The target was a Streptomyces protein of peptidase inhibitor family I36.

Target sequence: MLNKRAQFALAAAAGTIVAVLGPAQSASAAIPTQNADSNCDYRSCPVGYSGQLHLHYNSKENDGYYSGTASFYGNVTNYAGETYGHNGGANPVHYKFVFGKNPSGQNGPGTGLAVKNNAASAENCSPWDSYRVYFNSGYQGSSQYFGHTNGSQLCAGGVHVNLNATLKNNNASQHFA

Starting minibinder sequence: MTPAQRAYAARLLAQLRAIHEEDDDPPTDPRVVRDPDGRYWLVLTFHHGDGTSHDDRYLIPGA

Modelled complex:
Amino acid sequence: MLNKRAQFALAAAAGTIVAVLGPAQSASAAIPTQNADSNCDYRSCPVGYSGQLHLHYNSKENDGYYSGTASFYGNVTNYAGETYGHNGGANPVHYKFVFGKNPSGQNGPGTGLAVKNNAASAENCSPWDSYRVYFNSGYQGSSQYFGHTNGSQLCAGGVHVNLNATLKNNNASQHFA
Amino acid sequence: MTPAQRAYAARLLAQLRAIHEEDDDPPTDPRVVRDPDGRYWLVLTFHHGDGTSHDDRYLIPGA
């Protein structure tokens, strides 16, 4: 829990760049930060809501479907967030991933909290795309597979499942599987 | 690159390192590349646990 600030601070201290007023000026200009509850909020995604993997803050037994929800299409190397380079990389923004409104459009428990290591259940309604969720960022560690509906009706039949005991509240990345 | 561009790149790299500080796949091989139009880009490489990798590119303005 001592944040790795010591390592970062050491690097900053060693980086005596030339002579400006000091590096304190740097942080405000380079990369703004904002929240997102989906990578499709700022990326162009080829699918709507149903093609994304939906992560819920609560388990199924705790009204997980109505809890805070974050939804991601494709590969997410880190559920903490993504630095996305708009305009071909010229306009970077750092998106912190947080739970947002549930599928009913309401703010459920966990809304506003960080997604990384905080999902308890998930739902894959995609007819074509399967996903794998990992314990660590960068697709590392234990994982759980979430299969597609094989071309069938989106979300018909209740594809909402709990994350397994290893991944409940310990989840950090996903990719197409 | 100009001195201002070098300072911007250093700030950008420091900010990206702070963003990725606690990742299991921190960026590697930070480098500056120049494109055919004379613009400079900071490039970072991310190696994933499945053996794949990707690069991210960020503009260094002023050229």

All structures and outcomes here were predicted by computer, and none was measured in an experiment.

The first variant changed Asp24 to Ala in the binder and was expected to lower affinity for the target. From its loop, Asp24 had rested against the target's Asn136 and hydrogen-bonded to Ser137 and Gln140. Alanine cannot form side-chain hydrogen bonds, which may explain why the variant had no reliable placement on the target. The starting design remained the incumbent, the best so far.

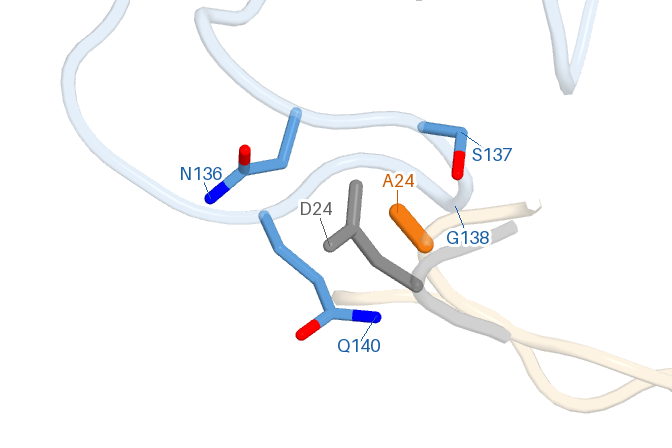
Asp24 to Ala is overlaid on the earlier pose, with the old side chain in gray, the new one in orange, and target residues Asn136, Ser137, Gly138 and Gln140 in blue. Each close-up shows one of several predicted models, with close polar atoms joined by dashes; only those that persist from model to model count as bonds in the text.

Ile19 to Val with Glu22 to His amounted to a large downgrade in predicted binding. In the binder's helix, Ile19 had leaned on the target's His94, while Glu22 only grazed its Lys116. The variant could not be positioned with confidence. Valine, one carbon smaller, may have fallen short of the histidine ring, but neither substitution was tested alone.

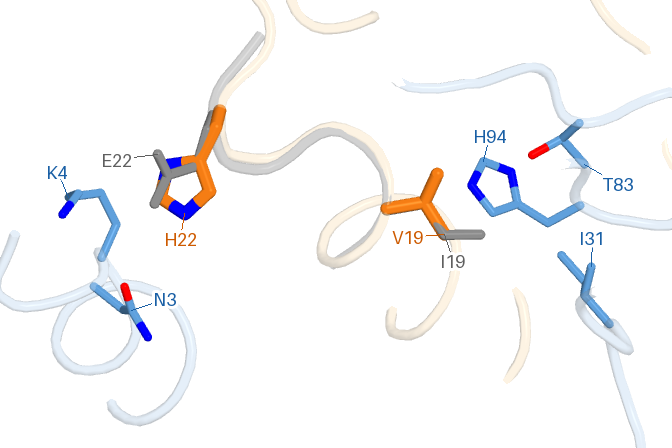
Ile19 to Val and Glu22 to His are overlaid on the earlier pose, with target residues including Ile31, Thr83 and His94.

In the computational screen, Asp23 to Glu, His47 to Val and Asp50 to Asn together were predicted to strengthen binding greatly. Asp23, in the helix, had hydrogen-bonded to the target's Asn78. Glu23 bonded to the target's His94 and lay against Ala80, while its backbone bonded to Asn78 and Lys116. Both before and after, binder strand position 47 had no lasting contact, and loop position 50 only brushed the target's Tyr139 and His175.

The binder also shifted. Its Ile19 gained contact with the target's Ile31, its His54 with Thr77, and its Tyr58 with the backbone of Thr83, while its Arg11 and Asp24 lost contacts. Glutamate's longer reach is a plausible reason for the gain, though the credit belongs to the trio, which was carried forward as the new incumbent.

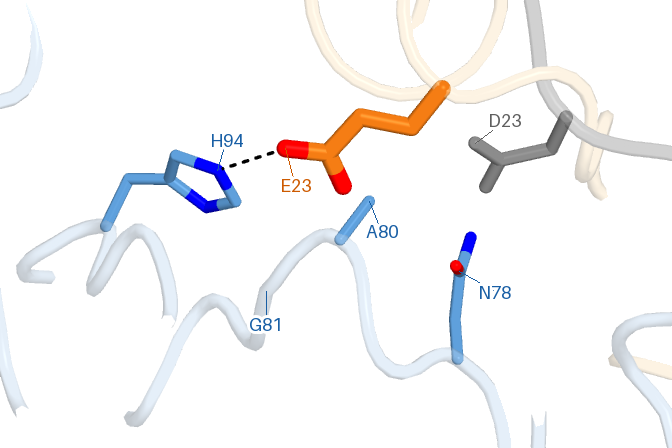
Asp23 to Glu is shown by target residues Asn78, Ala80, Gly81 and His94, with the old binder laid onto the variant's pose.

Next came Leu12 to Ile: modelled binding improved over the incumbent. Both side chains sat in the helix against the target's Ile31, and elsewhere the binder's Leu59 gained packing against the target's Gly89. Isoleucine is similarly hydrophobic but branches closer to the backbone, so it may have seated the binder more snugly. The substitution was kept.

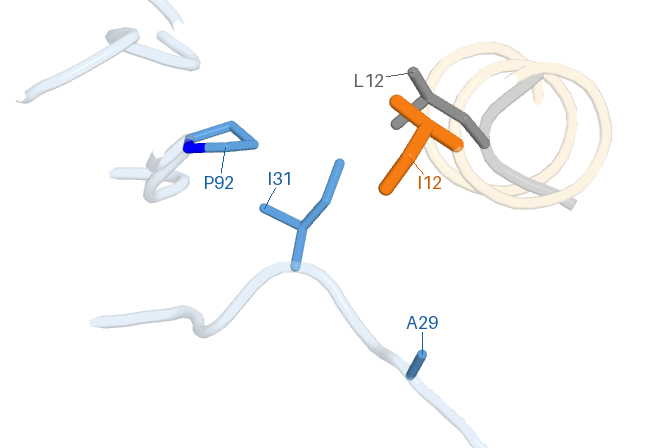
Leu12 to Ile is shown with target residues Ala29, Ile31 and Pro92.

Glu23 to Lys, compared with the incumbent, was predicted to reduce affinity sharply. Glu23 had tied the helix to the target's Asn78, Ala80, His94 and Lys116, and with lysine no dependable pose emerged. The charge reversal probably cost the hydrogen bond to His94 and brought a positive group near the positive Lys116.

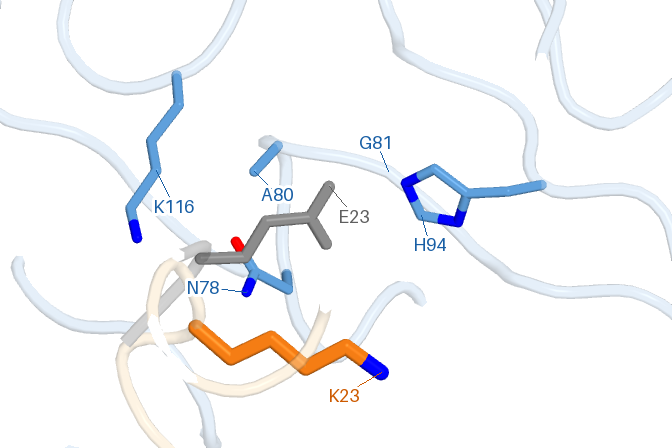
Glu23 to Lys is overlaid on the earlier pose among target residues Asn78, Ala80, His94 and Lys116.

According to the prediction, His54 to Tyr made the binder far worse at holding the target. His54, on the third strand, had rested on the target's Thr77, whereas the variant had no trustworthy placement. The larger tyrosine ring may not have fitted there.

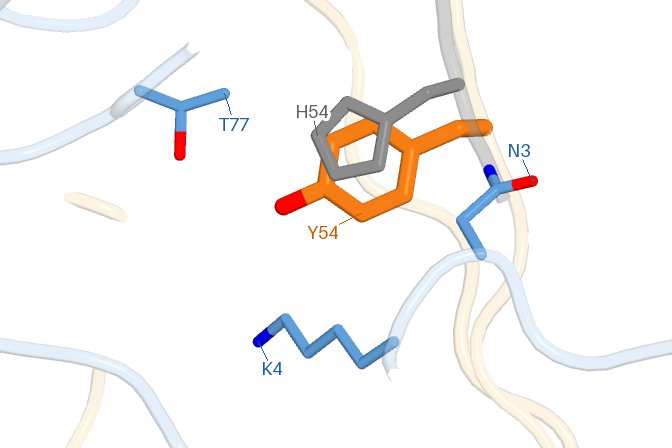
His54 to Tyr is shown with target residues Asn3, Lys4 and Thr77.

Tyr58 to Phe and Ala63 to Ser in the binder were expected to raise affinity. On the third strand, Tyr58 had touched the target's Thr83 and Pro92 and hydrogen-bonded to the Thr83 backbone. Phenylalanine gave up that bond, kept the packing and also reached Gly85, suggesting that this patch suits a plain nonpolar ring. The binder's last residue, 63, had no stable contact in either form, although a contribution could not be excluded. Both substitutions joined the incumbent.

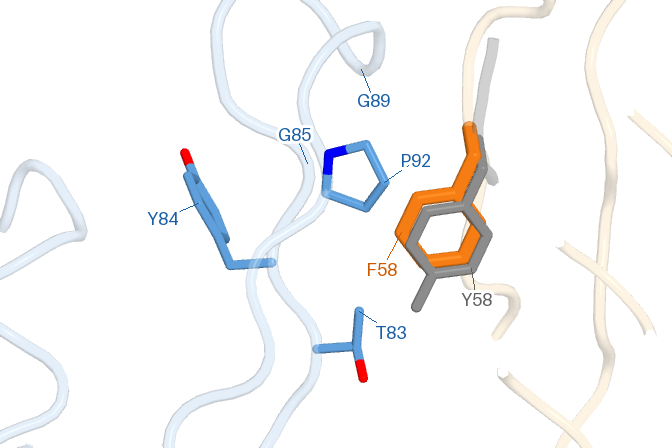
Tyr58 to Phe is shown with target residues Thr83, Tyr84, Gly85, Gly89 and Pro92.

Arg11 to Lys, Glu23 to Asp and Asp24 to Leu added up to a severe downgrade in computed binding. The helix residue Arg11 had been bonding to the backbone of the target's Ala27 and Glu23 to its His94, while Asp24 by now only skimmed its Ser137. No convincing pose was found. The substitutions at 11 and 23 preserved charge, so lost reach may have mattered, as may the greasy leucine in a polar loop.

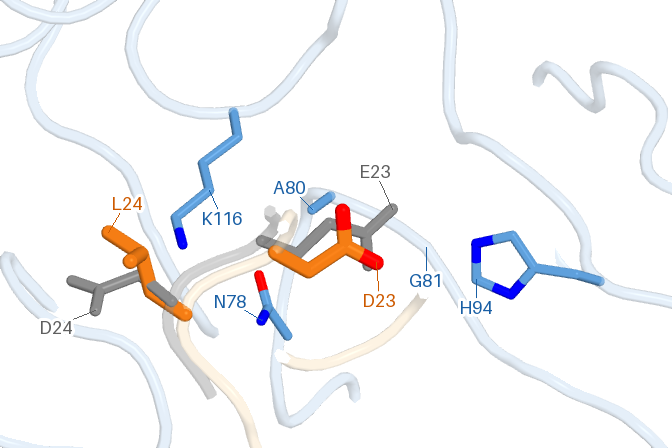
Glu23 to Asp and Asp24 to Leu are shown with target residues Asn78, Ala80, His94 and Lys116.

In the screen, Arg11 to Met with Leu59 to Tyr was predicted to weaken binding greatly. Methionine lost arginine's hydrogen bond to the target's Ala27 and merely brushed Ala29. On the third strand, Tyr59 kept the backbone pairing with the target's Gly89 and the contact with Ala90, but no longer packed against Gly89. Either loss could have contributed.

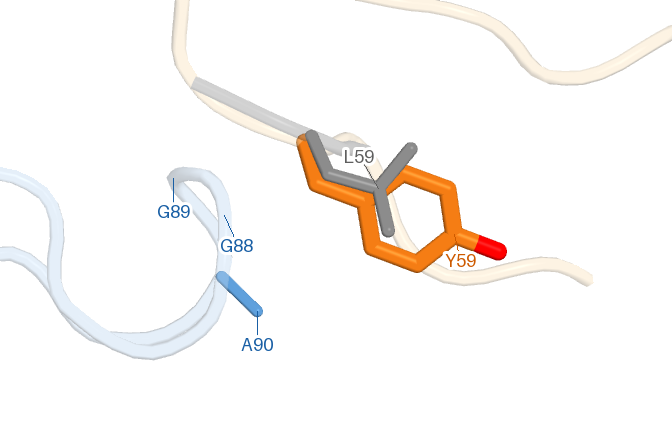
Leu59 to Tyr is shown by target residues Gly88, Gly89 and Ala90, with the old binder laid onto the variant's pose.

Another variant combined Ile12 to Leu, Glu23 to Ile and Asp56 to Thr: predicted binding deteriorated badly versus the incumbent. Leu12 still met the target's Ile31, though it undid an earlier gain. Ile23 held on to the target's Asn78 and Ala80 but lost the bonds to His94 and Lys116, and strand position 56 lost its faint touch on the target's Thr83.

Elsewhere, the binder's Asp25 and His54 let go of the target's Asn78 and Thr77, and new contacts from binder residues Ile19 and His20 apparently did not compensate. A nonpolar side chain at 23 cannot hydrogen-bond to histidine, which was probably part of the cost.

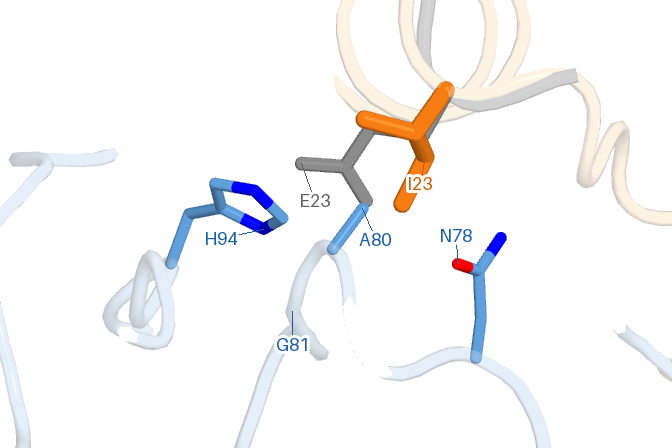
Glu23 to Ile is shown with target residues Asn78, Ala80, Gly81 and His94.

Leu16 to Ser, Asp56 to Gly and Phe58 to His, compared with the incumbent, were predicted to reduce affinity steeply. Leu16 in the helix had lain against the target's Ile31 and Thr83, Phe58 had covered its Thr83, Gly85 and Pro92, and Asp56 had been marginal. The variant lacked a reliable pose. Two hydrophobic contact residues had turned polar at once, and glycine may also have loosened the strand.

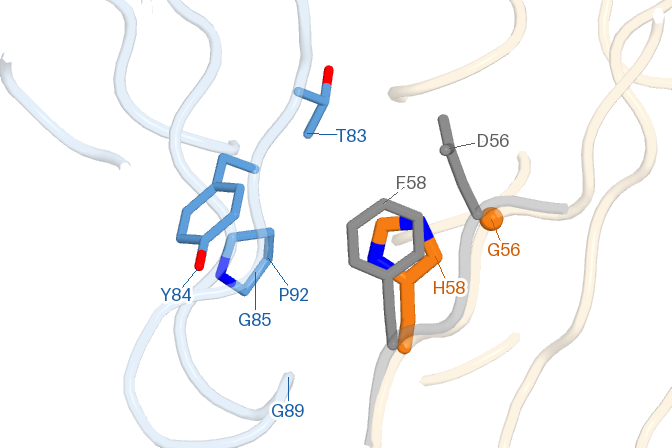
Phe58 to His and Asp56 to Gly are overlaid on the earlier pose by target residues Thr83, Tyr84, Gly85 and Pro92.

According to the prediction, Leu16 to Phe, Glu23 to Asp and Leu59 to Ala left the binder much worse at holding the target. Its placement became uncertain, so only the old contacts offered clues. Phenylalanine may have crowded the target's Ile31 and Thr83, aspartate may have fallen short of His94, and alanine had less surface to offer Gly89 and Ala90.

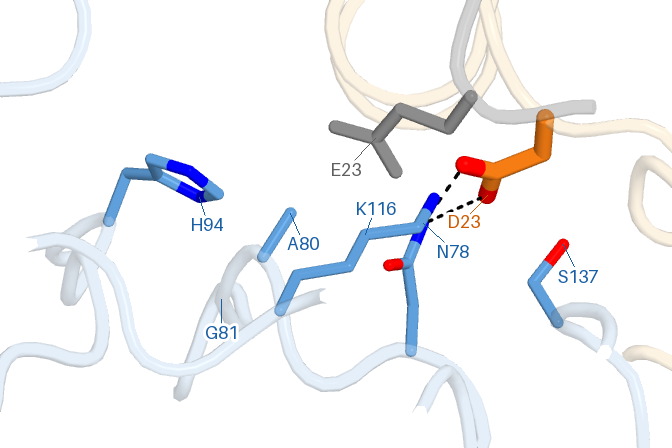
Glu23 to Asp is shown with target residues Asn78, Ala80, His94, Lys116 and Ser137.

Leu16 to Val and Glu23 to Asp in the binder were expected to lower affinity by a wide margin. Each kept its chemical character but lost a carbon, and no credible pose resulted. This suggested that length mattered for reaching the target's Ile31 and Thr83 from one position, its His94 from the other, or both.

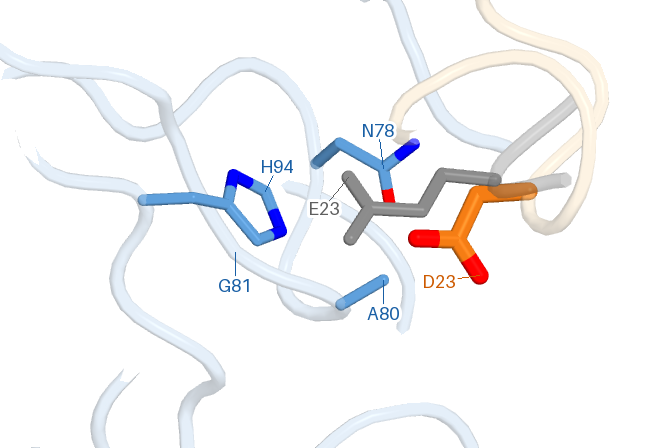
Glu23 to Asp is shown beside target residues Asn78, Ala80, Gly81 and His94.

Leu16 to Tyr on its own was a major downgrade to predicted binding. Leucine had nestled against the target's Ile31 and Thr83, while the tyrosine variant could not be placed reliably. A rigid ring with a polar tip was probably a poor match for that space.

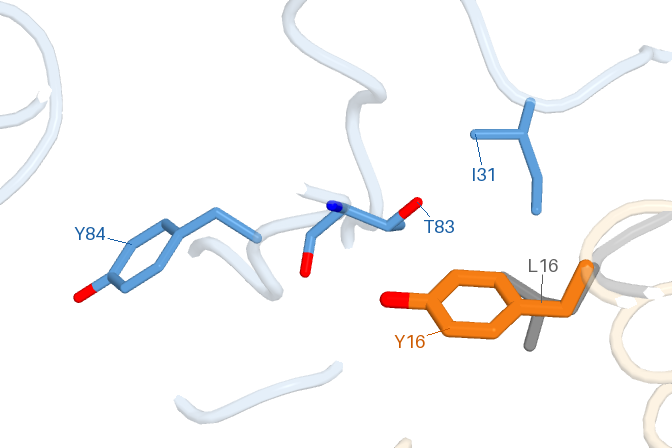
Leu16 to Tyr is overlaid on the earlier pose by target residues Ile31, Thr83 and Tyr84.

The screen predicted that Glu22 to Val with Asp24 to Leu would weaken binding greatly. Position 22 lost a glancing contact with the target's Lys96, and Leu24 skimmed its Ser137 as aspartate had. The binder's His48 gained contact with the target's Gly138, while its Arg11 lost the bond to Ala27. These modest changes did not explain so large a drop, though removing two negative charges may have played a part.

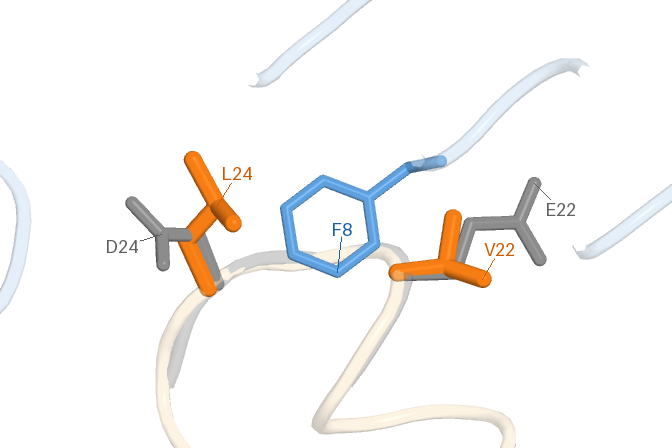
Asp24 to Leu and Glu22 to Val are shown with target residue Phe8, with the old binder laid onto the variant's pose.

Then came Tyr8 to Val, Leu16 to Ile and Asp56 to Pro: computed binding fell far below the incumbent's. Helix position 8 lost its light touch on the target's Ala90 and Pro92. Ile16 still met the target's Ile31, but neither it nor Pro56 held Thr83. Binder residues Arg11 and Ile12 also lost their contacts, while His20, Trp41 and Gly49 gained some. Proline lacks a backbone NH and may have distorted the strand, adding to the poorer helix packing.

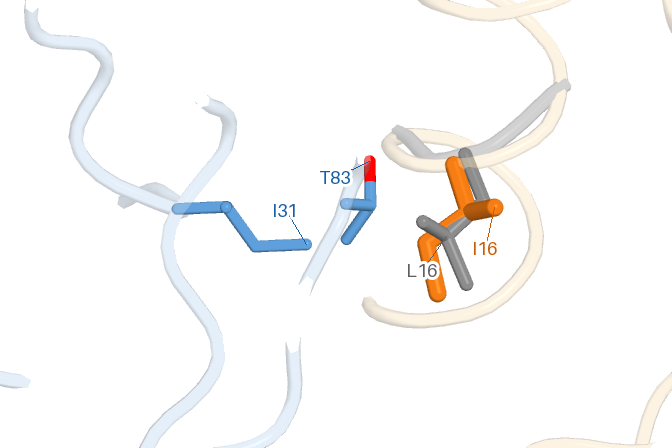
Leu16 to Ile is shown with target residues Ile31 and Thr83.

Glu22 to Gln with Asp56 to Leu, set against the incumbent, was predicted to reduce affinity heavily. Gln22 lost the faint contact with the target's Lys96, while Leu56 settled onto its Thr83, which aspartate had only grazed. The binder moved, gaining contacts through Ile19, His20 and His48 but losing the Arg11 hydrogen bond. The shift or the loss of two negative charges may have outweighed the added packing.

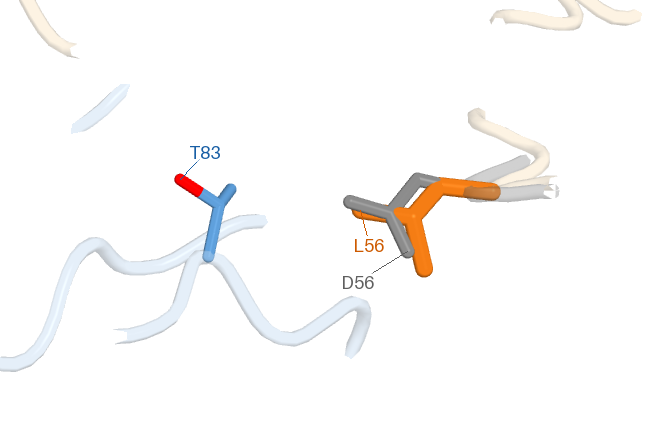
Asp56 to Leu is shown by target residue Thr83, with the old binder laid onto the variant's pose.

According to the prediction, Ile19 to Tyr, Asn50 to Leu and Leu59 to Thr made the binder far worse at holding the target. Tyr19 kept the target's His94 and added packing and a hydrogen bond with Ile31. Leu50 pressed on the target's His175, and His48 reached its Gly138. However, Thr59 lost the target's Ala90 while keeping Gly89, and Arg11 again lost its bond. With so much gained, the contacts gave no clear account of the result.

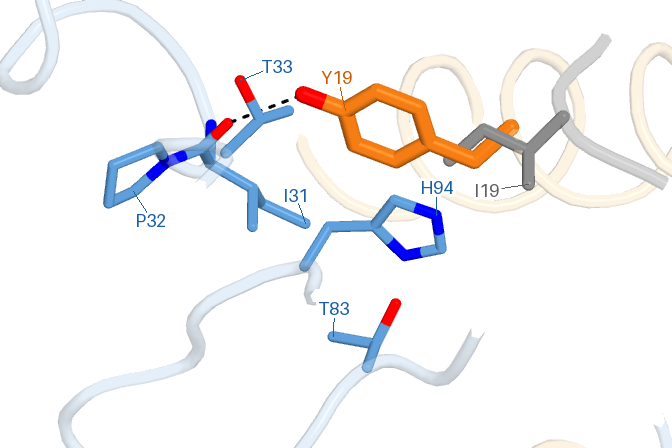
Ile19 to Tyr is shown with target residues Ile31, Pro32, Thr33, Thr83 and His94.

Asp25 to Asn in the binder was expected to lower affinity drastically. This loop aspartate had both touched and hydrogen-bonded to the target's Asn78. Asparagine kept only the touch, and the binder's Arg11 lost its hold on the target's Ala27. Since the two side chains are nearly the same size, the charged carboxylate, a stronger hydrogen-bond acceptor, was probably what mattered.

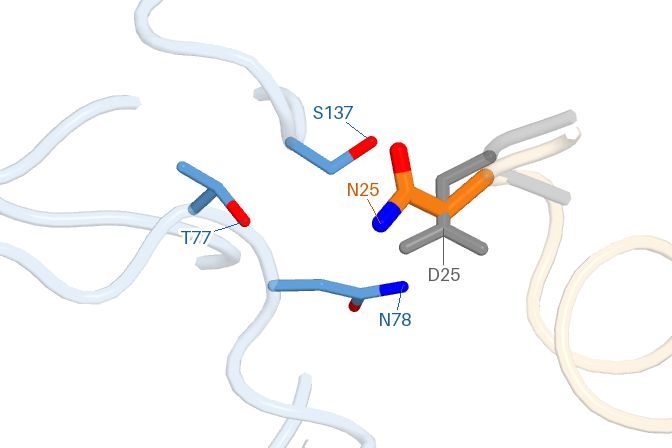
Asp25 to Asn is shown with target residues Thr77, Asn78 and Ser137.

The best design overall was therefore the seventh variant, carrying Leu12 to Ile, Asp23 to Glu, His47 to Val, Asp50 to Asn, Tyr58 to Phe and Ala63 to Ser. It was predicted to bind far better than the start, with a confidently modelled interface.

Final sequence: MTPAQRAYAARILAQLRAIHEEEDDPPTDPRVVRDPDGRYWLVLTFVHGNGTSHDDRFLIPGS

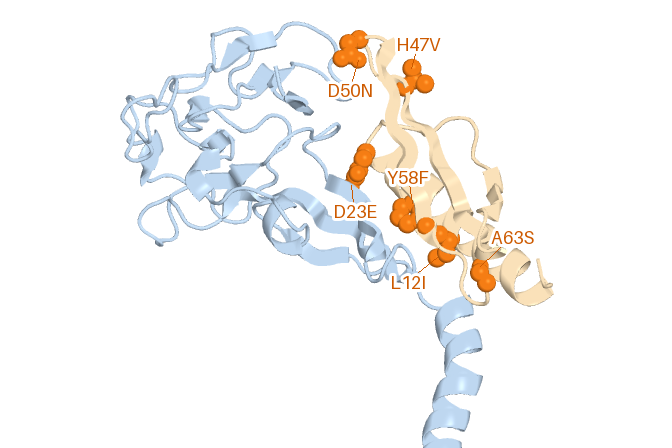
The whole final complex is shown with the target in pale blue, the binder in pale orange, and side chains that differ from the start as orange spheres.

Against this target, the predictions favored a binder helix with medium-sized aliphatic side chains: Ile12 and Leu16 on the target's Ile31, with Leu16 also reaching Thr83, and Ile19 on its His94. Beside them, the binder's Arg11 and Gln15 hydrogen-bonded to the target backbone between Ala27 and Ile31. They also favored two well-placed acids on the binder, Glu23 for the target's His94 and Asp25 for its Asn78.

On the binder's strands, the favored design laid Phe58 over the target's Thr83, Gly85 and Pro92, and set Leu59 against its Gly89 and Ala90. Binder histidines 48 and 54 rested on the target's Thr77 and Trp41 on its Gly88, while the backbones of Gly49 and Leu59 paired with the target's Gly138 and Gly89.

The clearest things to avoid in the binder, each predicted to be costly on its own, were lysine at 23, asparagine at 25, tyrosine at 16 or 54 and, in the starting design, alanine at 24. Combined variants argued less directly against shortening Glu23, replacing Leu16 or Leu59, removing the acids at 22, 24 and 56, or losing the Arg11 hydrogen bond. Throughout, the predictions favored matching side-chain length, shape and charge over simply adding contacts.